# Minibinder design against a Burkholderia LysR substrate-binding domain-containing protein

Target sequence: DHPLGRLRLGTMESTAAARLPEVLARYHQRWPEVGLELVTGVTRRLIEQVRDFELDAALLATPPQPELLDPVVFEQVSVYHEPLALIAPRGHPRIVSARDLRVSTLVAFERGCAYRGYVERWYAAPECQPSRVLELGSYHAILACVAAGAGVAIAPRNVLDGSPMSAAMSIHAVADIAPVDTLLVWRRGHGSAALLALRDALLAQAGGTDDQARAPTTGEAVAGKPG

Starting binder sequence: SMLETKFDLLAEMLEKIAKMKNSNYEMLYIVAKMIKIVKESDDDTLSDDEIEKIEKLIDKLEKKVKDLDKKDRKKIKKIMKKFLKVLKR

Backbone model:
């Protein structure tokens, strides 16, 4: 029951960059006997790695295909709620639907990224599909492309809020793309003490103050923002 | 088409830079600006003005490439040479 041993954690790049440094530093200070190993990947690959015992747990976005997280196989808990935005070159007119796009290149992570899946559904009709997808492996590269005017992308707000590049682009809160939860996922029956301690630390951080007070996110509670 | 070939080479360059251990926003931005010029061309070929703009961006990129480690520098220079060979076609 004491947290110790190896903990192999997978994560989305956005979560690793925006959410993890402080919480993992506190986790290591609290539980120094845990050897934490961190890798990044897209949601679909992370699910496969947890399924196949290549990872002990993963932080990933709710997949567009919910059947990928079979509850017979996986346990999960929502740890973050991530509003998404469509980003486009500066000066792009208001975007309500994919028909409004004046740039035909989508800049995105590889297939298997959950956010890419949601934006691809948003394009909807075949005539609205991007003429090209430019696959990149980091938000730094994606934001650079959008800022330079080379494409459009989907990004979580926490990435945009932390980037000075946001001033060089237009940001569109498209109603048809709902916020996406970030989940901690592991195989059912394999919740080690180290993993469960990490879960608790993540839930504490997600509350923004005392994690013991955090309730599951509701729309009204989020809209009522403390402060 | 030749614009599509130019686009493909620039996209390959961007992806190689994005995979480098130390992300370099300035290099990414420079290459992305060249991609924008190629995608916004109205014709099947680039105008003399567009070529001049891209050549200035290549000059800026070359300065940044000199700061890369030897392995990464070689990779980027190789694809830059391929791109330059087709730029004026």
């Amino acid at each position: 029951d004491h947290p110790l041993g190896r903990l192999r954690l997978g994560t989305m790049e956005s979560t690793a960059a925006a959410r993890l440094p402080e919480v993992l530093a506190r986790y290591h200070q609290r539980w120094p006997e845990v050897g934490l190993e961190l890798v990044t990947g897209v949601t679909r690959r992370l699910i496969e790695q947890v399924r196949d015992f290549e990872l002990d747990a993963a932080l990933l976005a709710t997949p567009p295909q919910p059947e990928l997280l079979d509850p017979v196989v996986f346990e999960q808990v929502s740890v973050y709620h991530e509003p998404l935005a469509l980003i486009a070159p500066r000066g792009h007119p208001r975007i309500v639907s994919a028909r409004d796009l004046r740039v035909s290149t989508l800049v995105a992570f590889e297939r298997g990224c959950a956010y890419r899946g949601y934006v691809e559904r948003w394009y909807a009709a075949p005539e609205c599909q991007p003429s090209r997808v430019l696959e990149l492996g980091s938000y730094h590269a994606i934001l650079a492309c959008v800022a330079a005017g080379a494409g459009v992308a989907i990004a979580p707000r926490n990435v945009l809020d932390g980037s000075p590049m946001s001033a060089a682009m237009s940001i569109h809160a498209v109603a048809d793309i709902a916020p996406v939860d970030t989940l901690l996922v592991w195989r059912r029956g394999h919740g080690s003490a180290a993993l469960l301690a990490l879960r608790d630390a993540l839930l504490a951080q997600a509350g923004g103050t005392d994690d013991q007070a955090r309730a599951p996110t509701t729309g009204e509670a989020v809209a009522g923002k403390p402060g | 088409s030749m614009l599509e070939t130019k686009f493909d080479l620039l996209a390959e360059m961007l992806e190689k830079i994005a995979k480098m251990k130390n992300s370099n926003y300035e290099m990414l931005y420079i290459v992305a600006k060249m991609i924008k010029i190629v995608k916004e061309s109205d014709d099947d070929t680039l105008s003399d003005d567009e070529i001049e703009k891209i050549e200035k961006l290549i000059d800026k990129l070359e300065k940044k490439v000199k700061d890369l480690d030897k392995k990464d520098r070689k990779k980027i220079k190789k694809i830059m040479k391929k791109f330059l060979k087709v730029l004026k076609r």

All structures were computed, and each effect reported here rests on a model's rating of the predicted interface, not on a measurement.

## Step 1

Substituting binder phenylalanine 7 to tyrosine and leucine 28 to phenylalanine was predicted to be deleterious. Phe7 in helix 1 had rested against target Arg132, and Leu28 in helix 2 against target Ala141. The variant could not be placed reliably, so neither the added hydroxyl nor the larger ring could be singled out. The starting design was kept.

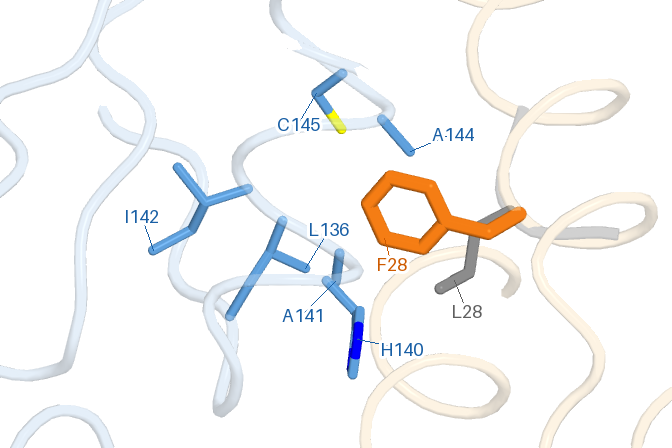
Leucine 28 to phenylalanine, overlaid on the earlier pose near target His140, Ala141 and Ala144, with the old side chain gray, the new one orange and target residues blue. Here and below, any dashes link polar atoms that lie close in one sampled model; the description keeps to bonds found in a majority of the models.

## Step 2

Changing binder glutamate 15 to aspartate gave a far better predicted binder, which became the best design so far. Glu15 in helix 1 had grazed target Leu134, Glu135 and Leu136, whereas Asp15 grazed only Glu135. Elsewhere, binder Lys39 gained a hydrogen bond to target Ser131. These small differences did not explain so large an effect.

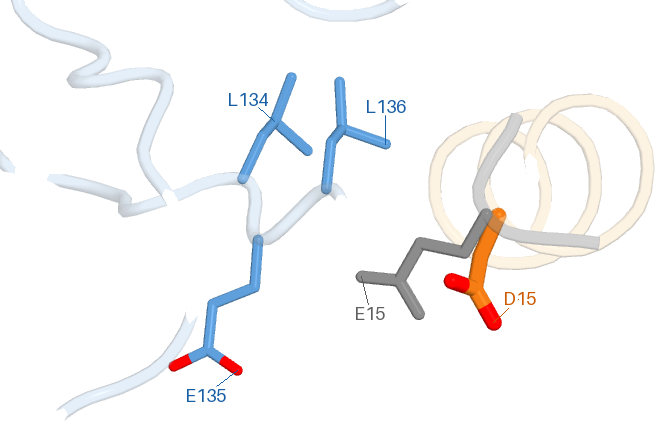
Glutamate 15 to aspartate beside target Leu134, Glu135 and Leu136.

## Step 3

Binder phenylalanine 7 to isoleucine, together with lysine 63 to glutamate, was predicted to be beneficial, and both were carried forward. Ile7 only brushed target Arg132 and Leu134, while position 63 in helix 3 made no lasting target contact in either form.

The interface also shifted. Binder Asp15 now lay against target Leu136 and hydrogen-bonded to the backbone of Gly137, and binder Leu14 traded target Cys145 for Ala141. Binder Asp8 lost its salt bridge to Arg132, and binder Tyr25 left Ala144. The new backbone bond may have helped, but neither substitution could be credited alone.

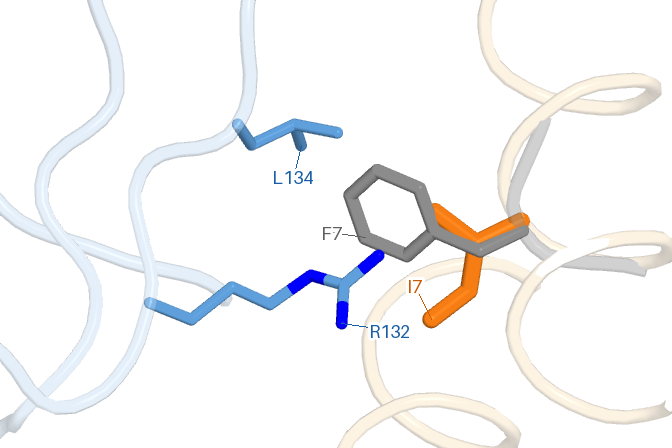
Phenylalanine 7 to isoleucine near target Arg132 and Leu134, with the old binder overlaid on the new pose.

## Step 4

With binder isoleucine 7 changed to glutamine, the design was inferior by the score, and Ile7 stayed. Gln7 still skimmed target Arg132 but lost the light touch on Leu134. A polar amide was probably a poorer neighbour for that leucine than a hydrocarbon side chain.

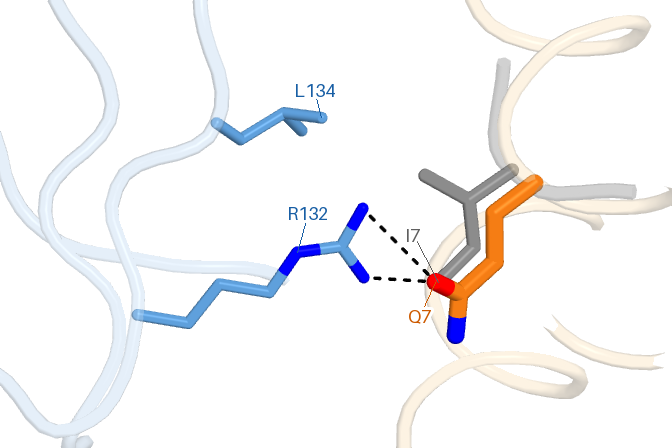
Isoleucine 7 to glutamine near target Arg132 and Leu134.

## Step 5

The predicted effect of binder aspartate 15 to tyrosine was strongly negative, and Asp15 was retained. No dependable binding arrangement emerged. A bulky ring may have been unable to fit against target Leu136 while replacing the carboxylate's hydrogen bond to the Gly137 backbone.

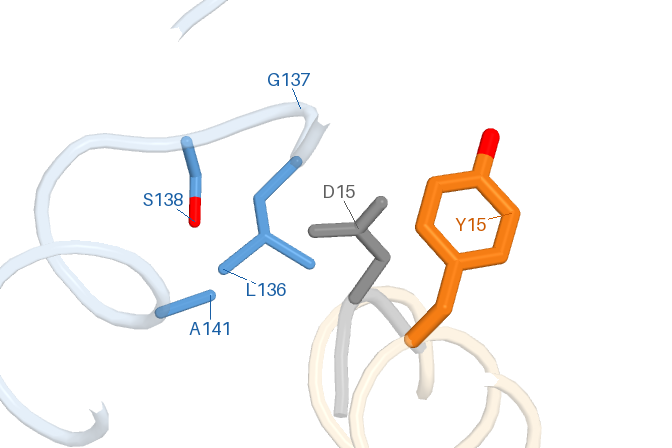
Aspartate 15 to tyrosine near target Leu136, Gly137 and Ser138.

## Step 6

Binder aspartate 15 to arginine was predicted to be harmful and was dropped. Arg15 only skimmed target Leu134, Glu135 and Leu136, without the Gly137 bond. Arginine cannot accept a hydrogen bond through its side chain as aspartate can, which may have mattered beside this backbone.

Other contacts rearranged. Binder Asp8 regained target Arg132, binder Ser23 hydrogen-bonded to His140, and binder Leu14 moved from Ala141 back to Cys145. Binder Ala32 and Lys39 lost their contacts with target Ala144 and Thr105, respectively.

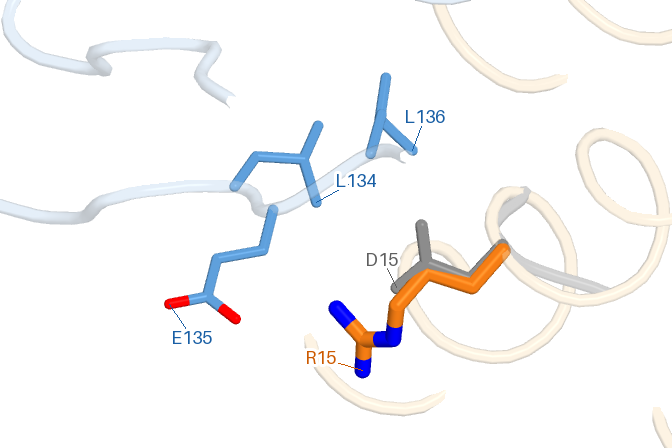
Aspartate 15 to arginine beside target Leu134, Glu135 and Leu136, with the old binder overlaid on the new pose.

## Step 7

Combining binder glutamate 4 to isoleucine with aspartate 15 to glutamate produced a poorer predicted binder, so neither was kept. Glu15 preserved both the contact with target Leu136 and the bond to Gly137. Glu4 in helix 1 had formed a salt bridge with target Arg132, but uncharged Ile4 had no stable partner. The missing charge pair was the likelier cause, although this step did not isolate it.

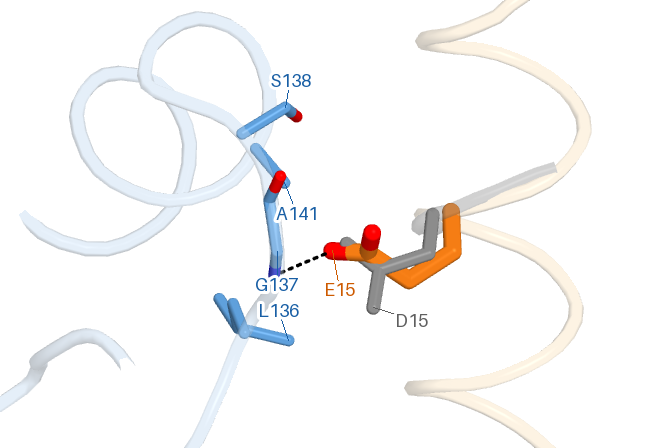
Aspartate 15 to glutamate near target Leu136, Gly137 and Ser138.

## Step 8

Binder tyrosine 25 to phenylalanine was predicted to be neutral, and Tyr25 stayed. This helix 2 ring had leaned on target Met165. Phe25 kept that contact and added Ala144 and Ala147, with no clear benefit. The hydroxyl therefore seemed dispensable on this nonpolar patch.

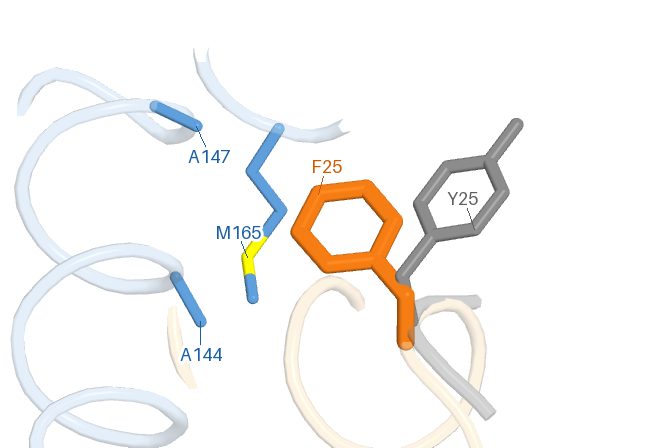
Tyrosine 25 to phenylalanine near target Ala144, Ala147 and Met165.

## Step 9

Changing binder leucine 14 to tyrosine was predicted to be highly deleterious, and Leu14 was kept. From helix 1, the leucine had nestled against target Leu136 and Ala141. The variant had no trustworthy placement, which suggested that a large ring with a polar tip did not suit this hydrophobic spot.

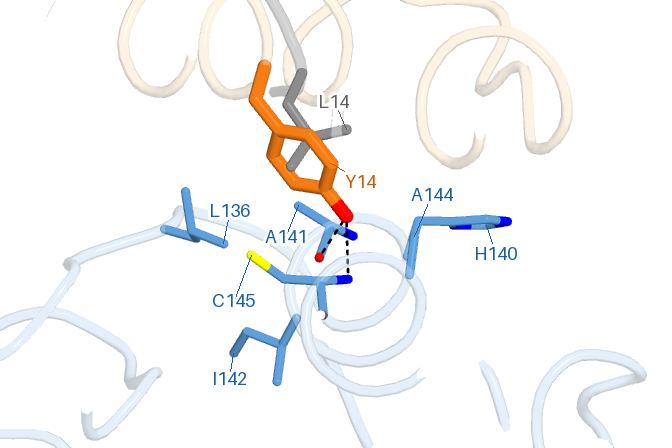
Leucine 14 to tyrosine near target Leu136, Ala141 and Cys145.

## Step 10

Binder aspartate 15 to leucine left the design far inferior by the score and was discarded. The model could not settle on a complex. Leucine is close to aspartate in size, but its side chain cannot hydrogen-bond to the backbone of target Gly137. Hydrophobic contact with Leu136 was apparently not enough at this position.

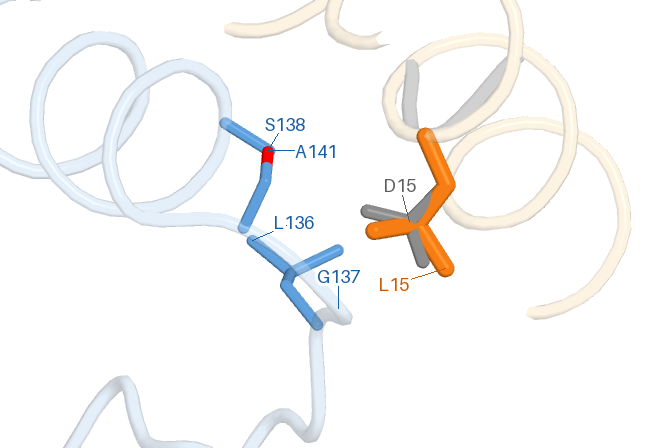
Aspartate 15 to leucine, overlaid on the earlier pose near target Leu136, Gly137 and Ser138.

## Step 11

Binder alanine 11 to leucine was predicted to be helpful and joined the best design so far. The helix 1 alanine had hardly reached target Leu134 and Leu136, whereas Leu11 sat firmly against both. The longer hydrophobic side chain probably filled spare room over this strand. Binder Lys39 also gained a hydrogen bond to target Thr105.

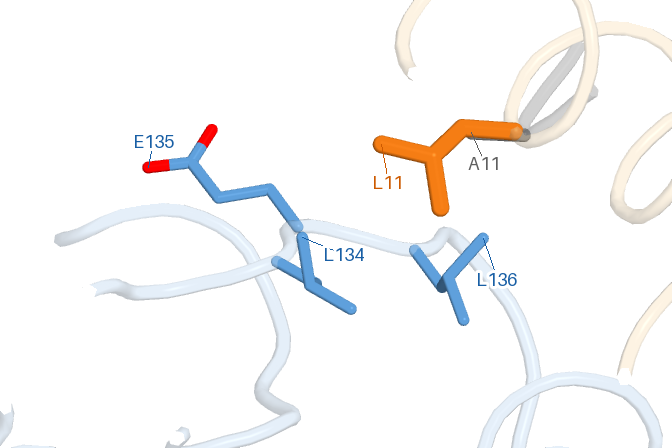
Alanine 11 to leucine beside target Leu134, Glu135 and Leu136.

## Step 12

For binder lysine 39 to valine, the predicted effect was positive, and the substitution was carried forward. Lys39 in helix 2 had touched target Thr105 and Ala150 and hydrogen-bonded to Thr105. Val39 instead lay against target Arg132 and Leu134. Binder Ile7 also closed in on Arg132, and binder Tyr25 reached target Pro164.

A compact nonpolar side chain plausibly extended the hydrophobic cover over Leu134, outweighing the lost hydrogen bond. Removing a positive charge near Arg132 may also have helped.

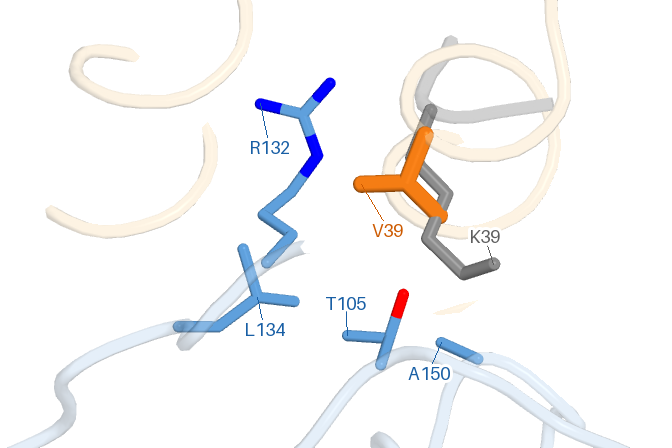
Lysine 39 to valine among target Thr105, Arg132, Leu134 and Ala150.

## Step 13

Binder lysine 53 to glutamate was predicted to be harmless but was not adopted. Neither residue at this helix 3 position engaged the target, consistent with the charge reversal mattering little. Binder Ala18 lost its contact with target Ala141 at no evident cost.

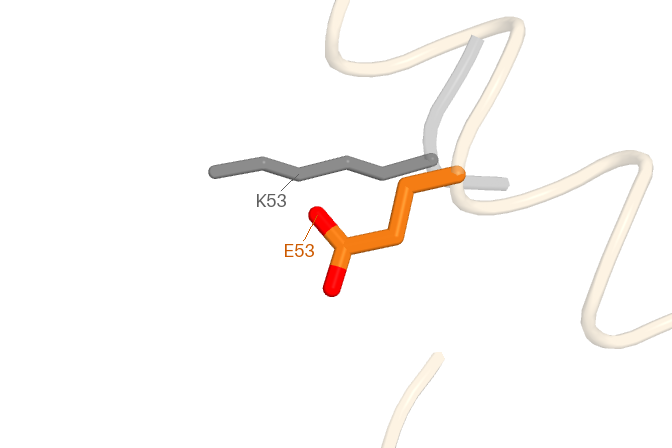
Lysine 53 to glutamate, with no target residue near enough to be drawn.

## Step 14

Binder aspartate 15 to asparagine left the design about level by the score, and Asp15 stayed. Asn15 maintained the contact with target Leu136 and the hydrogen bond to the Gly137 backbone. This suggested that the position needed a suitable hydrogen-bonding group more than a negative charge.

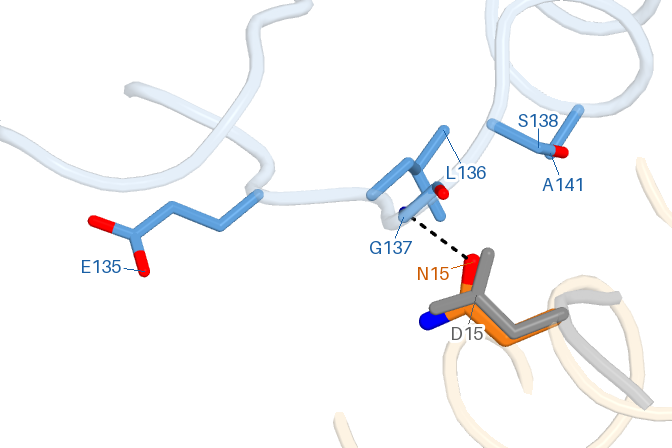
Aspartate 15 to asparagine near target Leu136, Gly137 and Ser138.

## Step 15

Changing binder aspartate 43 to glutamate gave a much poorer predicted binder, and Asp43 was retained. This loop residue had no persistent target contact, and the variant could not be positioned with confidence. The contacts offered no explanation, though an effect on the binder's own loop was possible.

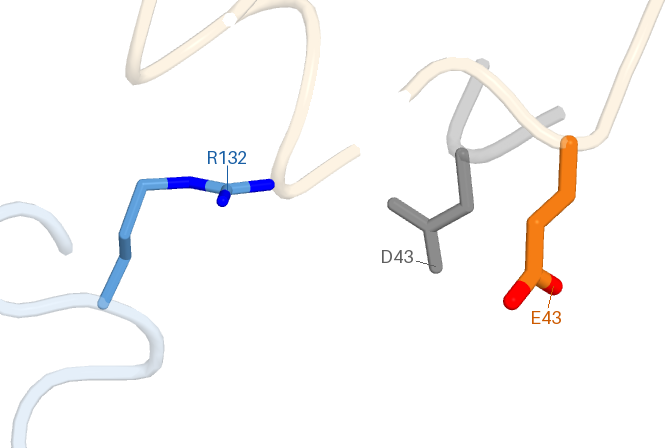
Aspartate 43 to glutamate, overlaid on the earlier pose with target Arg132.

## Step 16

Binder aspartate 15 to glutamate, this time alone, was predicted to be neutral, and Asp15 remained. Glu15 held the same contacts with target Leu136 and Gly137, while binder Ala18 lost target Ala141.

This pointed further to the loss of Glu4 as the problem in step 7, although the surrounding sequence had since changed. It also indicated that aspartate's large advantage in step 2 depended on that earlier context.

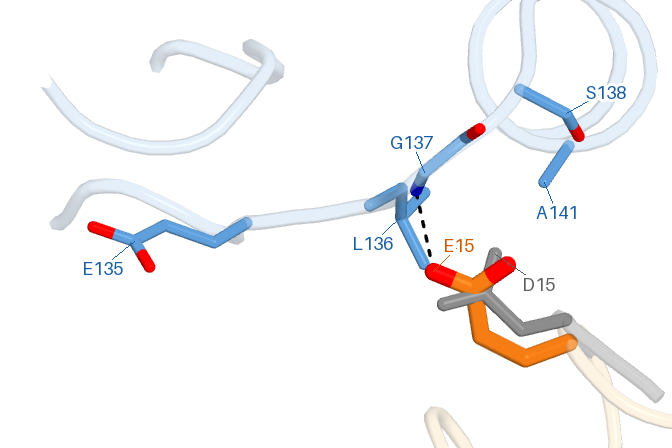
Aspartate 15 to glutamate near target Glu135, Leu136 and Gly137.

## Final design

The best design overall came from step 12. It carried Ile7, Leu11, Asp15, Val39 and Glu63, had a confidently modelled interface, and was a far better predicted binder than the starting design.

Final binder sequence: SMLETKIDLLLEMLDKIAKMKNSNYEMLYIVAKMIKIVVESDDDTLSDDEIEKIEKLIDKLEEKVKDLDKKDRKKIKKIMKKFLKVLKR

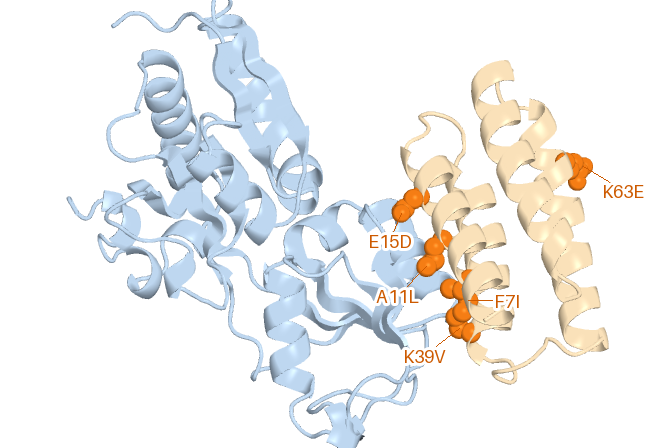
The final complex, with the target pale blue, the binder pale orange and side chains that differ from the start shown as orange spheres.

## What the target wants from a binder

The predictions favored aliphatic side chains over the target's Arg132 to Leu136 strand. Binder Leu11 covered Leu134 and Leu136, Leu14 bridged Leu136 and Ala141, and Ile7 and Val39 flanked Arg132, with Val39 also reaching Leu134.

They also favored polar partners at both ends of this patch. Binder position 4 appeared to need an acidic residue for target Arg132. Position 15 suited a modest polar side chain that could bond to the Gly137 backbone, with aspartate, asparagine and glutamate about equivalent in the late design.

Binder helix 2 covered the target's alanine-rich helix and its neighbours. Either tyrosine or phenylalanine served at position 25 against Met165. Binder Leu28, Tyr29, Ala32, Lys33 and Lys36 contacted the target between His140 and Ala150, but none was varied alone.

The predictions disfavored glutamine at binder position 7, tyrosine at 14, and tyrosine, leucine or arginine at 15, as well as Tyr7 combined with Phe28. They also disfavored glutamate at 43, a sign that even a conservative substitution at a position without steady target contact could matter.